The binder covers a largely nonpolar surface of a helix-turn-helix DNA binding domain protein, formed by neighbouring helices and the loop leading into them. It is a 77-residue minibinder that lays its first two helices across this surface. All structures and outcomes described here are computational predictions, not measurements.

Target sequence: MSAQLVDLTPEPDLDVVAERALLVTERLTDPRLYIELVGLCRNHPAKAAQIVMCLAAWHDGADPETLADRARTAANPEIDWRAVNWVVRERVRMPLNRAEKREVALQLAGKATDAEIGDLIGMTKHAVEKLRTRPVAS

Starting binder sequence: HPKSVPERVLEAVLKLAALAVEYLPPEALAEFLEMAFEIMFMIANGSSDEELEEKLREARDTFRENGPEGAVERLRQ

The first variant, N45I, alters a residue of the binder's second helix that only grazes target Leu28 and Thr29. With N45I in place, the binder is predicted to underperform the starting design by a wide margin. No reliable bound arrangement emerges. So faint a contact explains little, though a nonpolar, β-branched side chain may suit this edge position poorly.

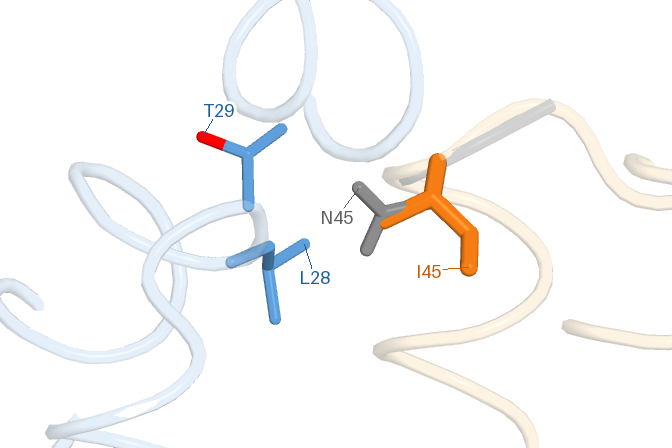
N45I is laid onto the earlier pose, with the old side chain in gray, the new one in orange and target Leu28 and Thr29 in blue. Only one of the repeated predictions is pictured each time, with dashes for its possible hydrogen bonds; a bond that most other predictions lack is treated as absent in the text.

E38P replaces a glutamate in the same helix that rests against target Tyr34. The predicted result is much weaker binding, and the model cannot place the binder with confidence. Proline lacks a backbone amide hydrogen and probably disrupts the helix.

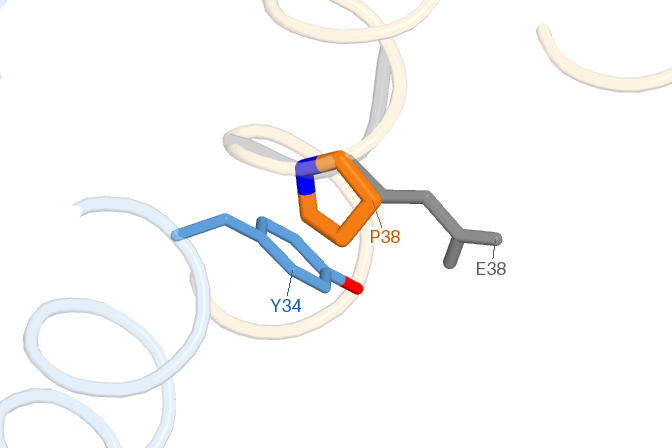
E38P is laid onto the earlier pose beside target Tyr34.

L14Y changes a leucine in the first helix that contacts target Leu55 and His59. With L14Y, the binder is expected to grip the target far better. Tyr14 keeps both partners and adds target Ala56, and the binder resettles so that its Leu33 reaches target Pro45 and its Phe41 reaches target Leu28. The broad ring probably covers this patch more fully. This variant becomes the best design so far.

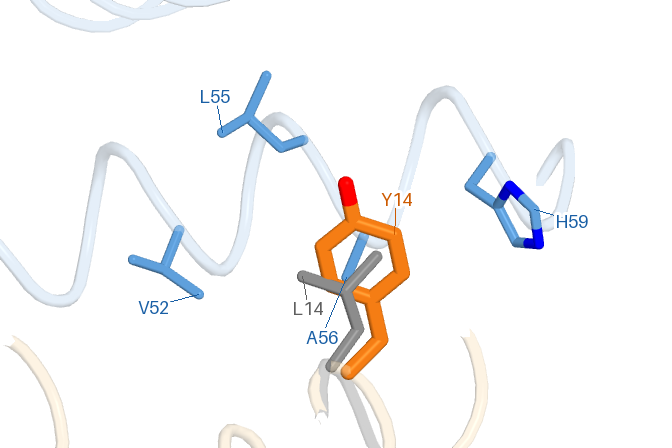
L14Y is shown with target Val52, Leu55, Ala56 and His59, the old binder laid onto the new pose.

L33T replaces a leucine nestled among target Cys41, Pro45, Ala48, Ala49 and Val52. Here computed binding is sharply down. Thr33 retains only the two alanines, and the binder moves, bringing its Leu29, Ala30 and Phe37 against target Ala49, Pro45 and Val24, respectively. These gains evidently cannot make up for a short, polar side chain in a nonpolar hollow.

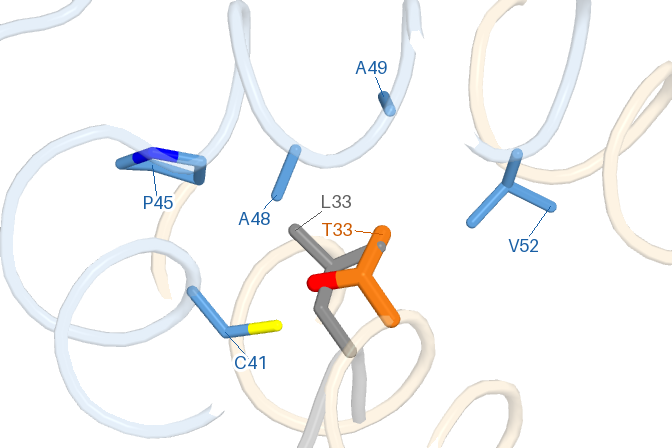
L33T is shown with target Cys41, Pro45, Ala48, Ala49 and Val52.

A36V/M40L alters binder Ala36, which has no consistent partner, and Met40, which lies against target Leu55. If both replacements are applied, binding is predicted to go up. In a readjusted complex, Val36 meets target Val52, while Leu40 contacts target Leu28 instead of Leu55. The nonpolar surfaces plausibly fit more closely, although neither replacement can be credited alone. Both join Tyr14 in the best design so far.

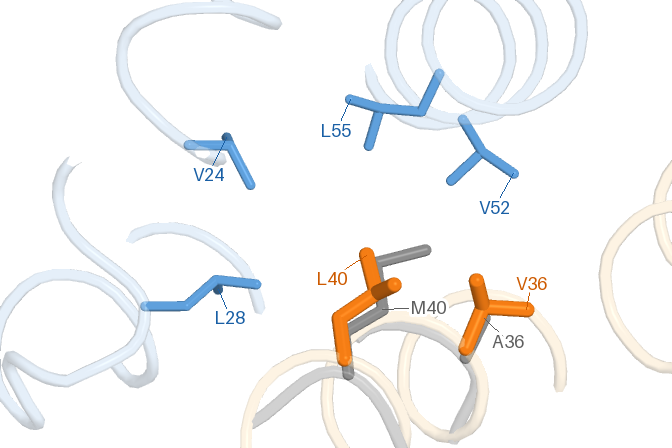
A36V/M40L is shown with target Val24, Leu28, Val52 and Leu55.

L33I returns to the binder leucine that sits between target Cys41, Pro45, Ala48, Ala49 and Val52. This variant is predicted to underperform the best design so far. Ile33 keeps all of these except Pro45, which binder Ala30 picks up as the binder moves, and binder Glu34 no longer rests against target Arg42. Since isoleucine matches leucine in size, shape seems to matter: branching next to the backbone may fit less well.

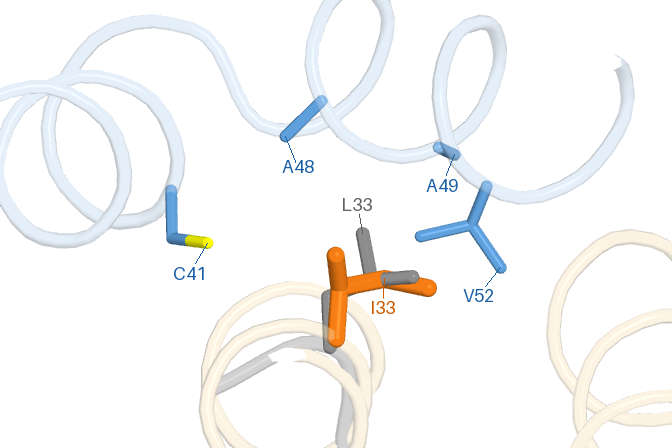
L33I is shown with target Cys41, Ala48, Ala49 and Val52, the old binder laid onto the new pose.

Y14T/L33V replaces both that leucine and the tyrosine lying over target Leu55, Ala56 and His59. The likely consequence is far worse binding. The model finds no convincing complex. Both new side chains are smaller and β-branched and may leave gaps, but their effects cannot be separated.

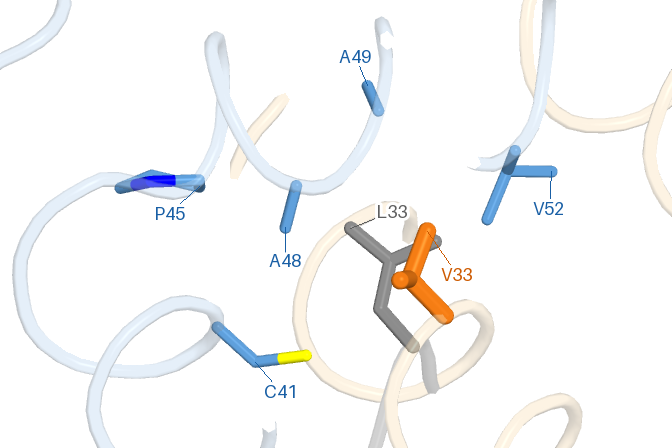
The L33V replacement of Y14T/L33V is shown with target Cys41, Pro45, Ala48, Ala49 and Val52.

N45R revisits the binder asparagine that brushes target Leu28 and Thr29. With N45R, the modelled grip on the target improves. Arg45 has no consistent partner, and the binder repositions, losing the contact between its Leu40 and target Leu28. Contacts do not explain the gain, but a polar residue that favors helices may suit this position better than asparagine or isoleucine. Arg45 is carried forward into the best design so far.

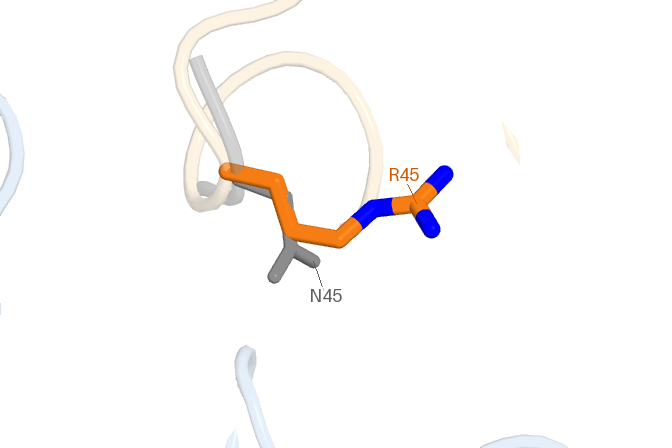
N45R is shown with the old binder laid onto the new pose and no target residue near enough to be drawn.

E38D shortens a binder glutamate that by now only skims target Tyr34. Predicted binding is steeply down, with no dependable placement of the binder. The charge is unchanged and the contact marginal. Aspartate, like proline, is a poor helix former, so both results at this position may reflect a less stable helix.

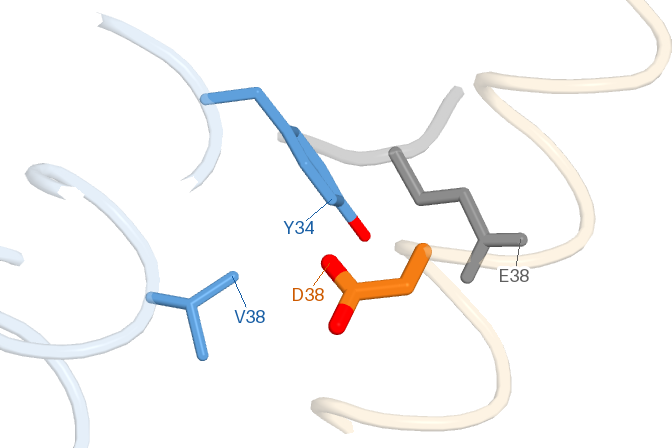
E38D is laid onto the earlier pose beside target Tyr34 and Val38.

E34V replaces a glutamate that contacts target Val38, Cys41 and Arg42 and forms a salt bridge with the arginine. With this replacement, binding is expected to stay about flat. Val34 keeps Val38 and Cys41, while binder Glu31 takes over the salt bridge and binder Ala30 leans on the arginine. The neighbours appear to compensate, and Glu34 stays in the best design so far.

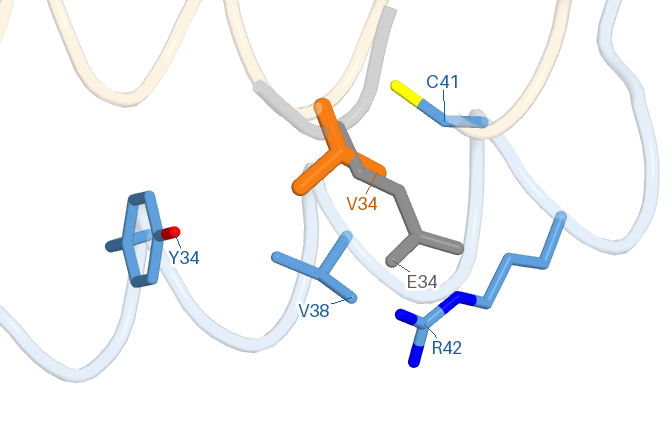
E34V is shown with target Tyr34, Val38, Cys41 and Arg42.

V21A/L29G trims binder Val21, which contacts target Ala49 and Met53, and Leu29, which lightly meets target Pro45. The variant is predicted to fall far short of the best design so far, and its position on the target is unresolved. Lost nonpolar surface, a helix loosened by glycine, or both could be responsible.

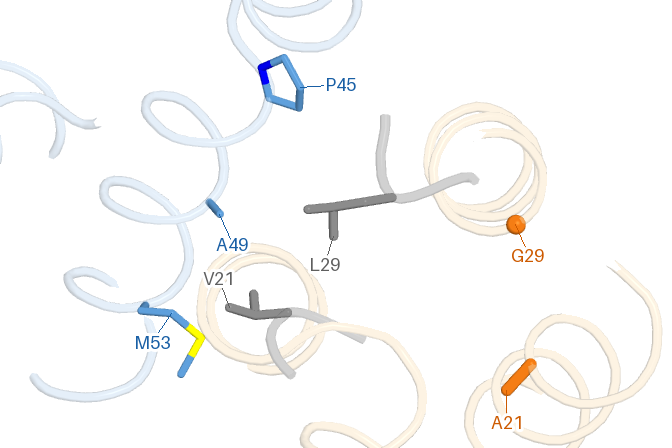
V21A/L29G is laid onto the earlier pose with target Pro45, Ala49 and Met53.

F37Y/A44P alters binder Phe37, set among target Leu37, Cys41, Ile51 and Val52, and Ala44, which abuts target Leu28. The pair likely binds much worse, and no credible complex is obtained. Tyrosine would bring a hydroxyl into nonpolar surroundings and proline could distort the helix, so either might account for the result.

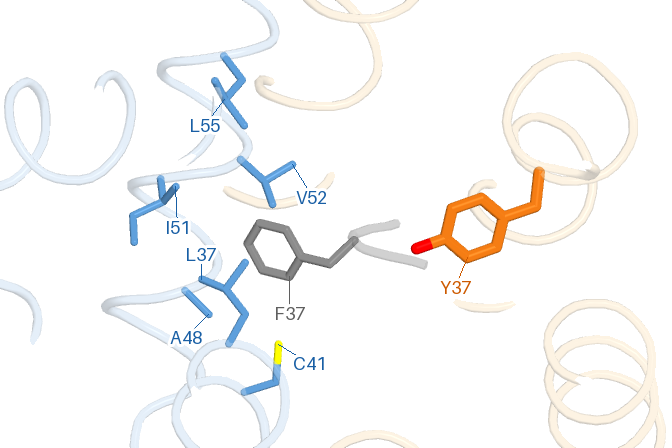
The F37Y replacement of F37Y/A44P is laid onto the earlier pose with target Leu37, Cys41, Ala48, Ile51, Val52 and Leu55.

F37L changes the same phenylalanine alone, in its pocket of target Leu37, Cys41, Ile51 and Val52. With F37L, the binder is computed to hold the target far less well. The leucine retains target Leu37 and Cys41 but loses Ile51 and Val52, suggesting that it is too small to span the pocket. Binder Lys55 also comes near target Arg93, a pairing of like charges that may add to the cost.

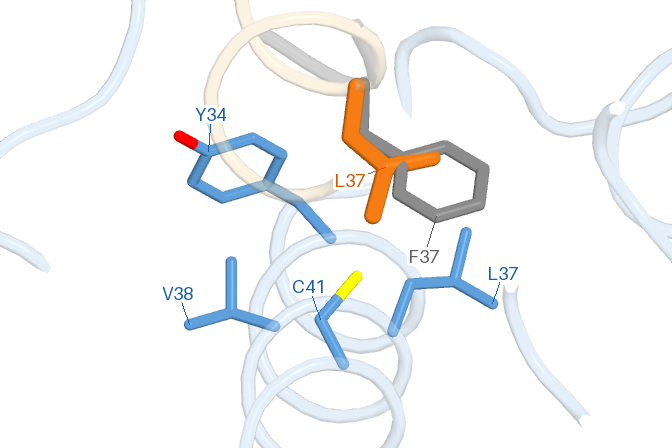
F37L is shown with target Tyr34, Leu37, Val38 and Cys41, the old binder laid onto the new pose.

A17R/E34D replaces binder Ala17, in slight contact with target Val52 and Met53, and Glu34, which meets target Val38 and Cys41 and pairs with Arg42. Modelled binding is markedly down, and the binder cannot be placed reliably. Arginine may crowd a nonpolar spot, or aspartate may weaken the helix. A lost salt bridge alone seems an insufficient explanation, given that valine is tolerated at position 34.

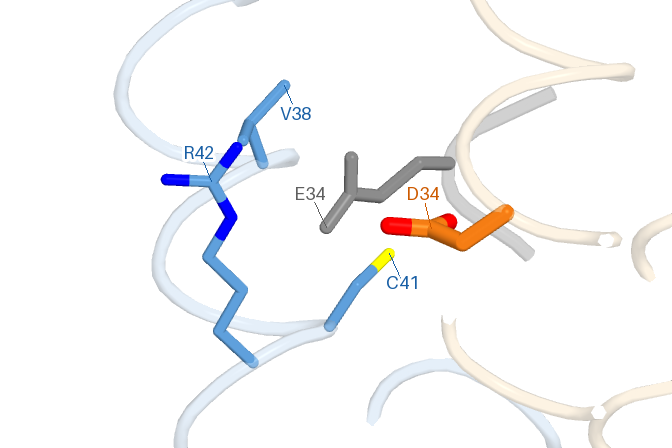
The E34D replacement of A17R/E34D is laid onto the earlier pose with target Val38, Cys41 and Arg42.

L10A shortens a leucine in the first helix that lies against target His59. If L10A is applied, binding is predicted to drop substantially. The model yields no trustworthy complex. Leucine may help binder Glu11 and Tyr14 enclose the histidine, or it may support the binder's own fold.

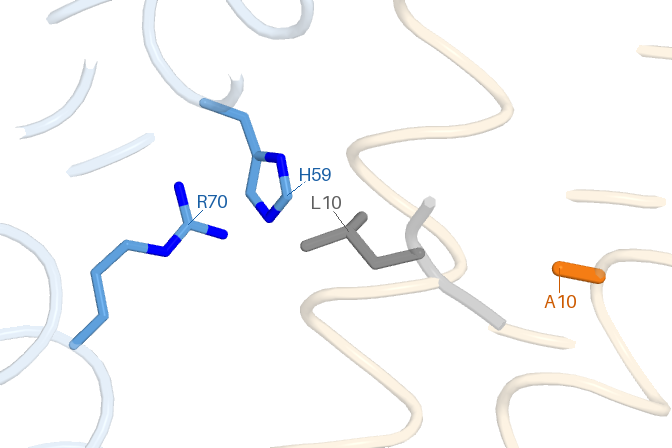
L10A is laid onto the earlier pose with target His59 and Arg70.

A30R enlarges a binder alanine at the fringe of target Cys41, Arg42 and Pro45. With A30R in place, the binder is expected to trail the best design so far by a large margin. Its bound position is uncertain. A long, positive side chain probably lacks room here and could also be repelled by target Arg42.

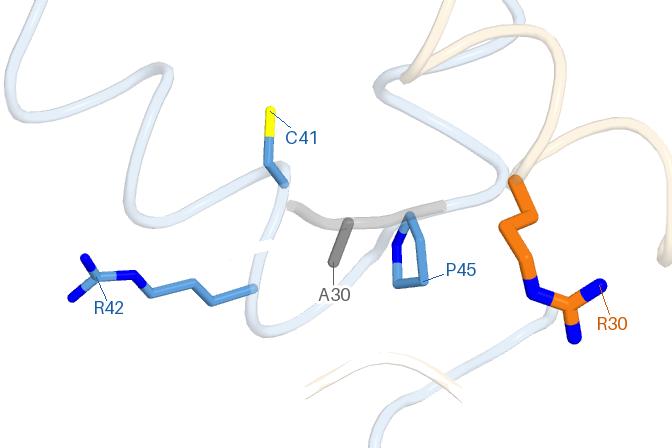
A30R is laid onto the earlier pose with target Cys41, Arg42 and Pro45.

A30M/L33F enlarges both that alanine and binder Leu33, which occupies the hollow of target Cys41, Pro45, Ala48, Ala49 and Val52. The prediction is much poorer binding, with no well-defined complex. Crowding would fit both this result and that of A30R, although the phenylalanine could be responsible here instead.

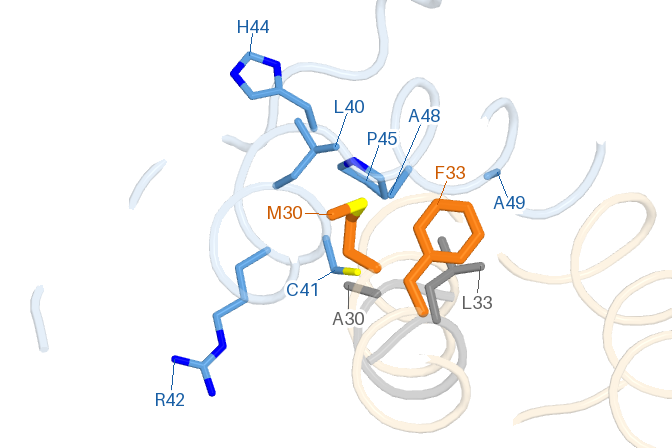
A30M/L33F is laid onto the earlier pose with target Leu40, Cys41, Arg42, His44, Pro45, Ala48 and Ala49.

The best design overall carries L14Y/A36V/M40L/N45R. It is predicted to bind far better than the starting design, and its interface is modelled with confidence.

Final binder sequence: HPKSVPERVLEAVYKLAALAVEYLPPEALAEFLEMVFEILFMIARGSSDEELEEKLREARDTFRENGPEGAVERLRQ

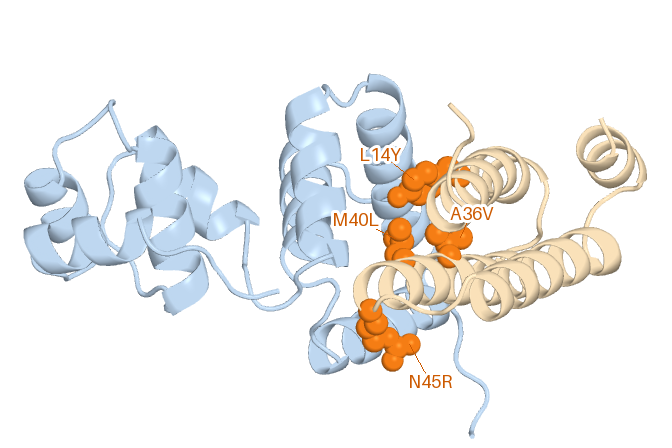
The whole final complex is shown with the target in pale blue, the binder in pale orange and the side chains that differ from the start as orange spheres.

For this target, the predictions favor closely fitted nonpolar side chains on two intact helices. On the binder's first helix, they favor tyrosine at position 14, over target Leu55, Ala56 and His59, and leucine at position 10, beside that histidine. On the second, they favor leucine at position 33, in the hollow from target Cys41 to Val52, and phenylalanine at position 37, reaching target Ile51 and Val52. Binder Val36 and Leu40 are favored as a pair. Binder Val21 and Phe41 extend the nonpolar contact to target Met53 and the Leu28 loop, respectively, though neither is tested alone.

At the margins, the predictions favor a small residue at binder position 30, glutamate at 38 and arginine at 45, while position 34 accepts valine when a neighbour can pair with target Arg42. They argue against shrinking the main nonpolar side chains, against β-branching at positions 33 and 45, against bulk or positive charge at position 30, and against poor helix formers such as proline and aspartate within the second helix, even where the side chain scarcely meets the target.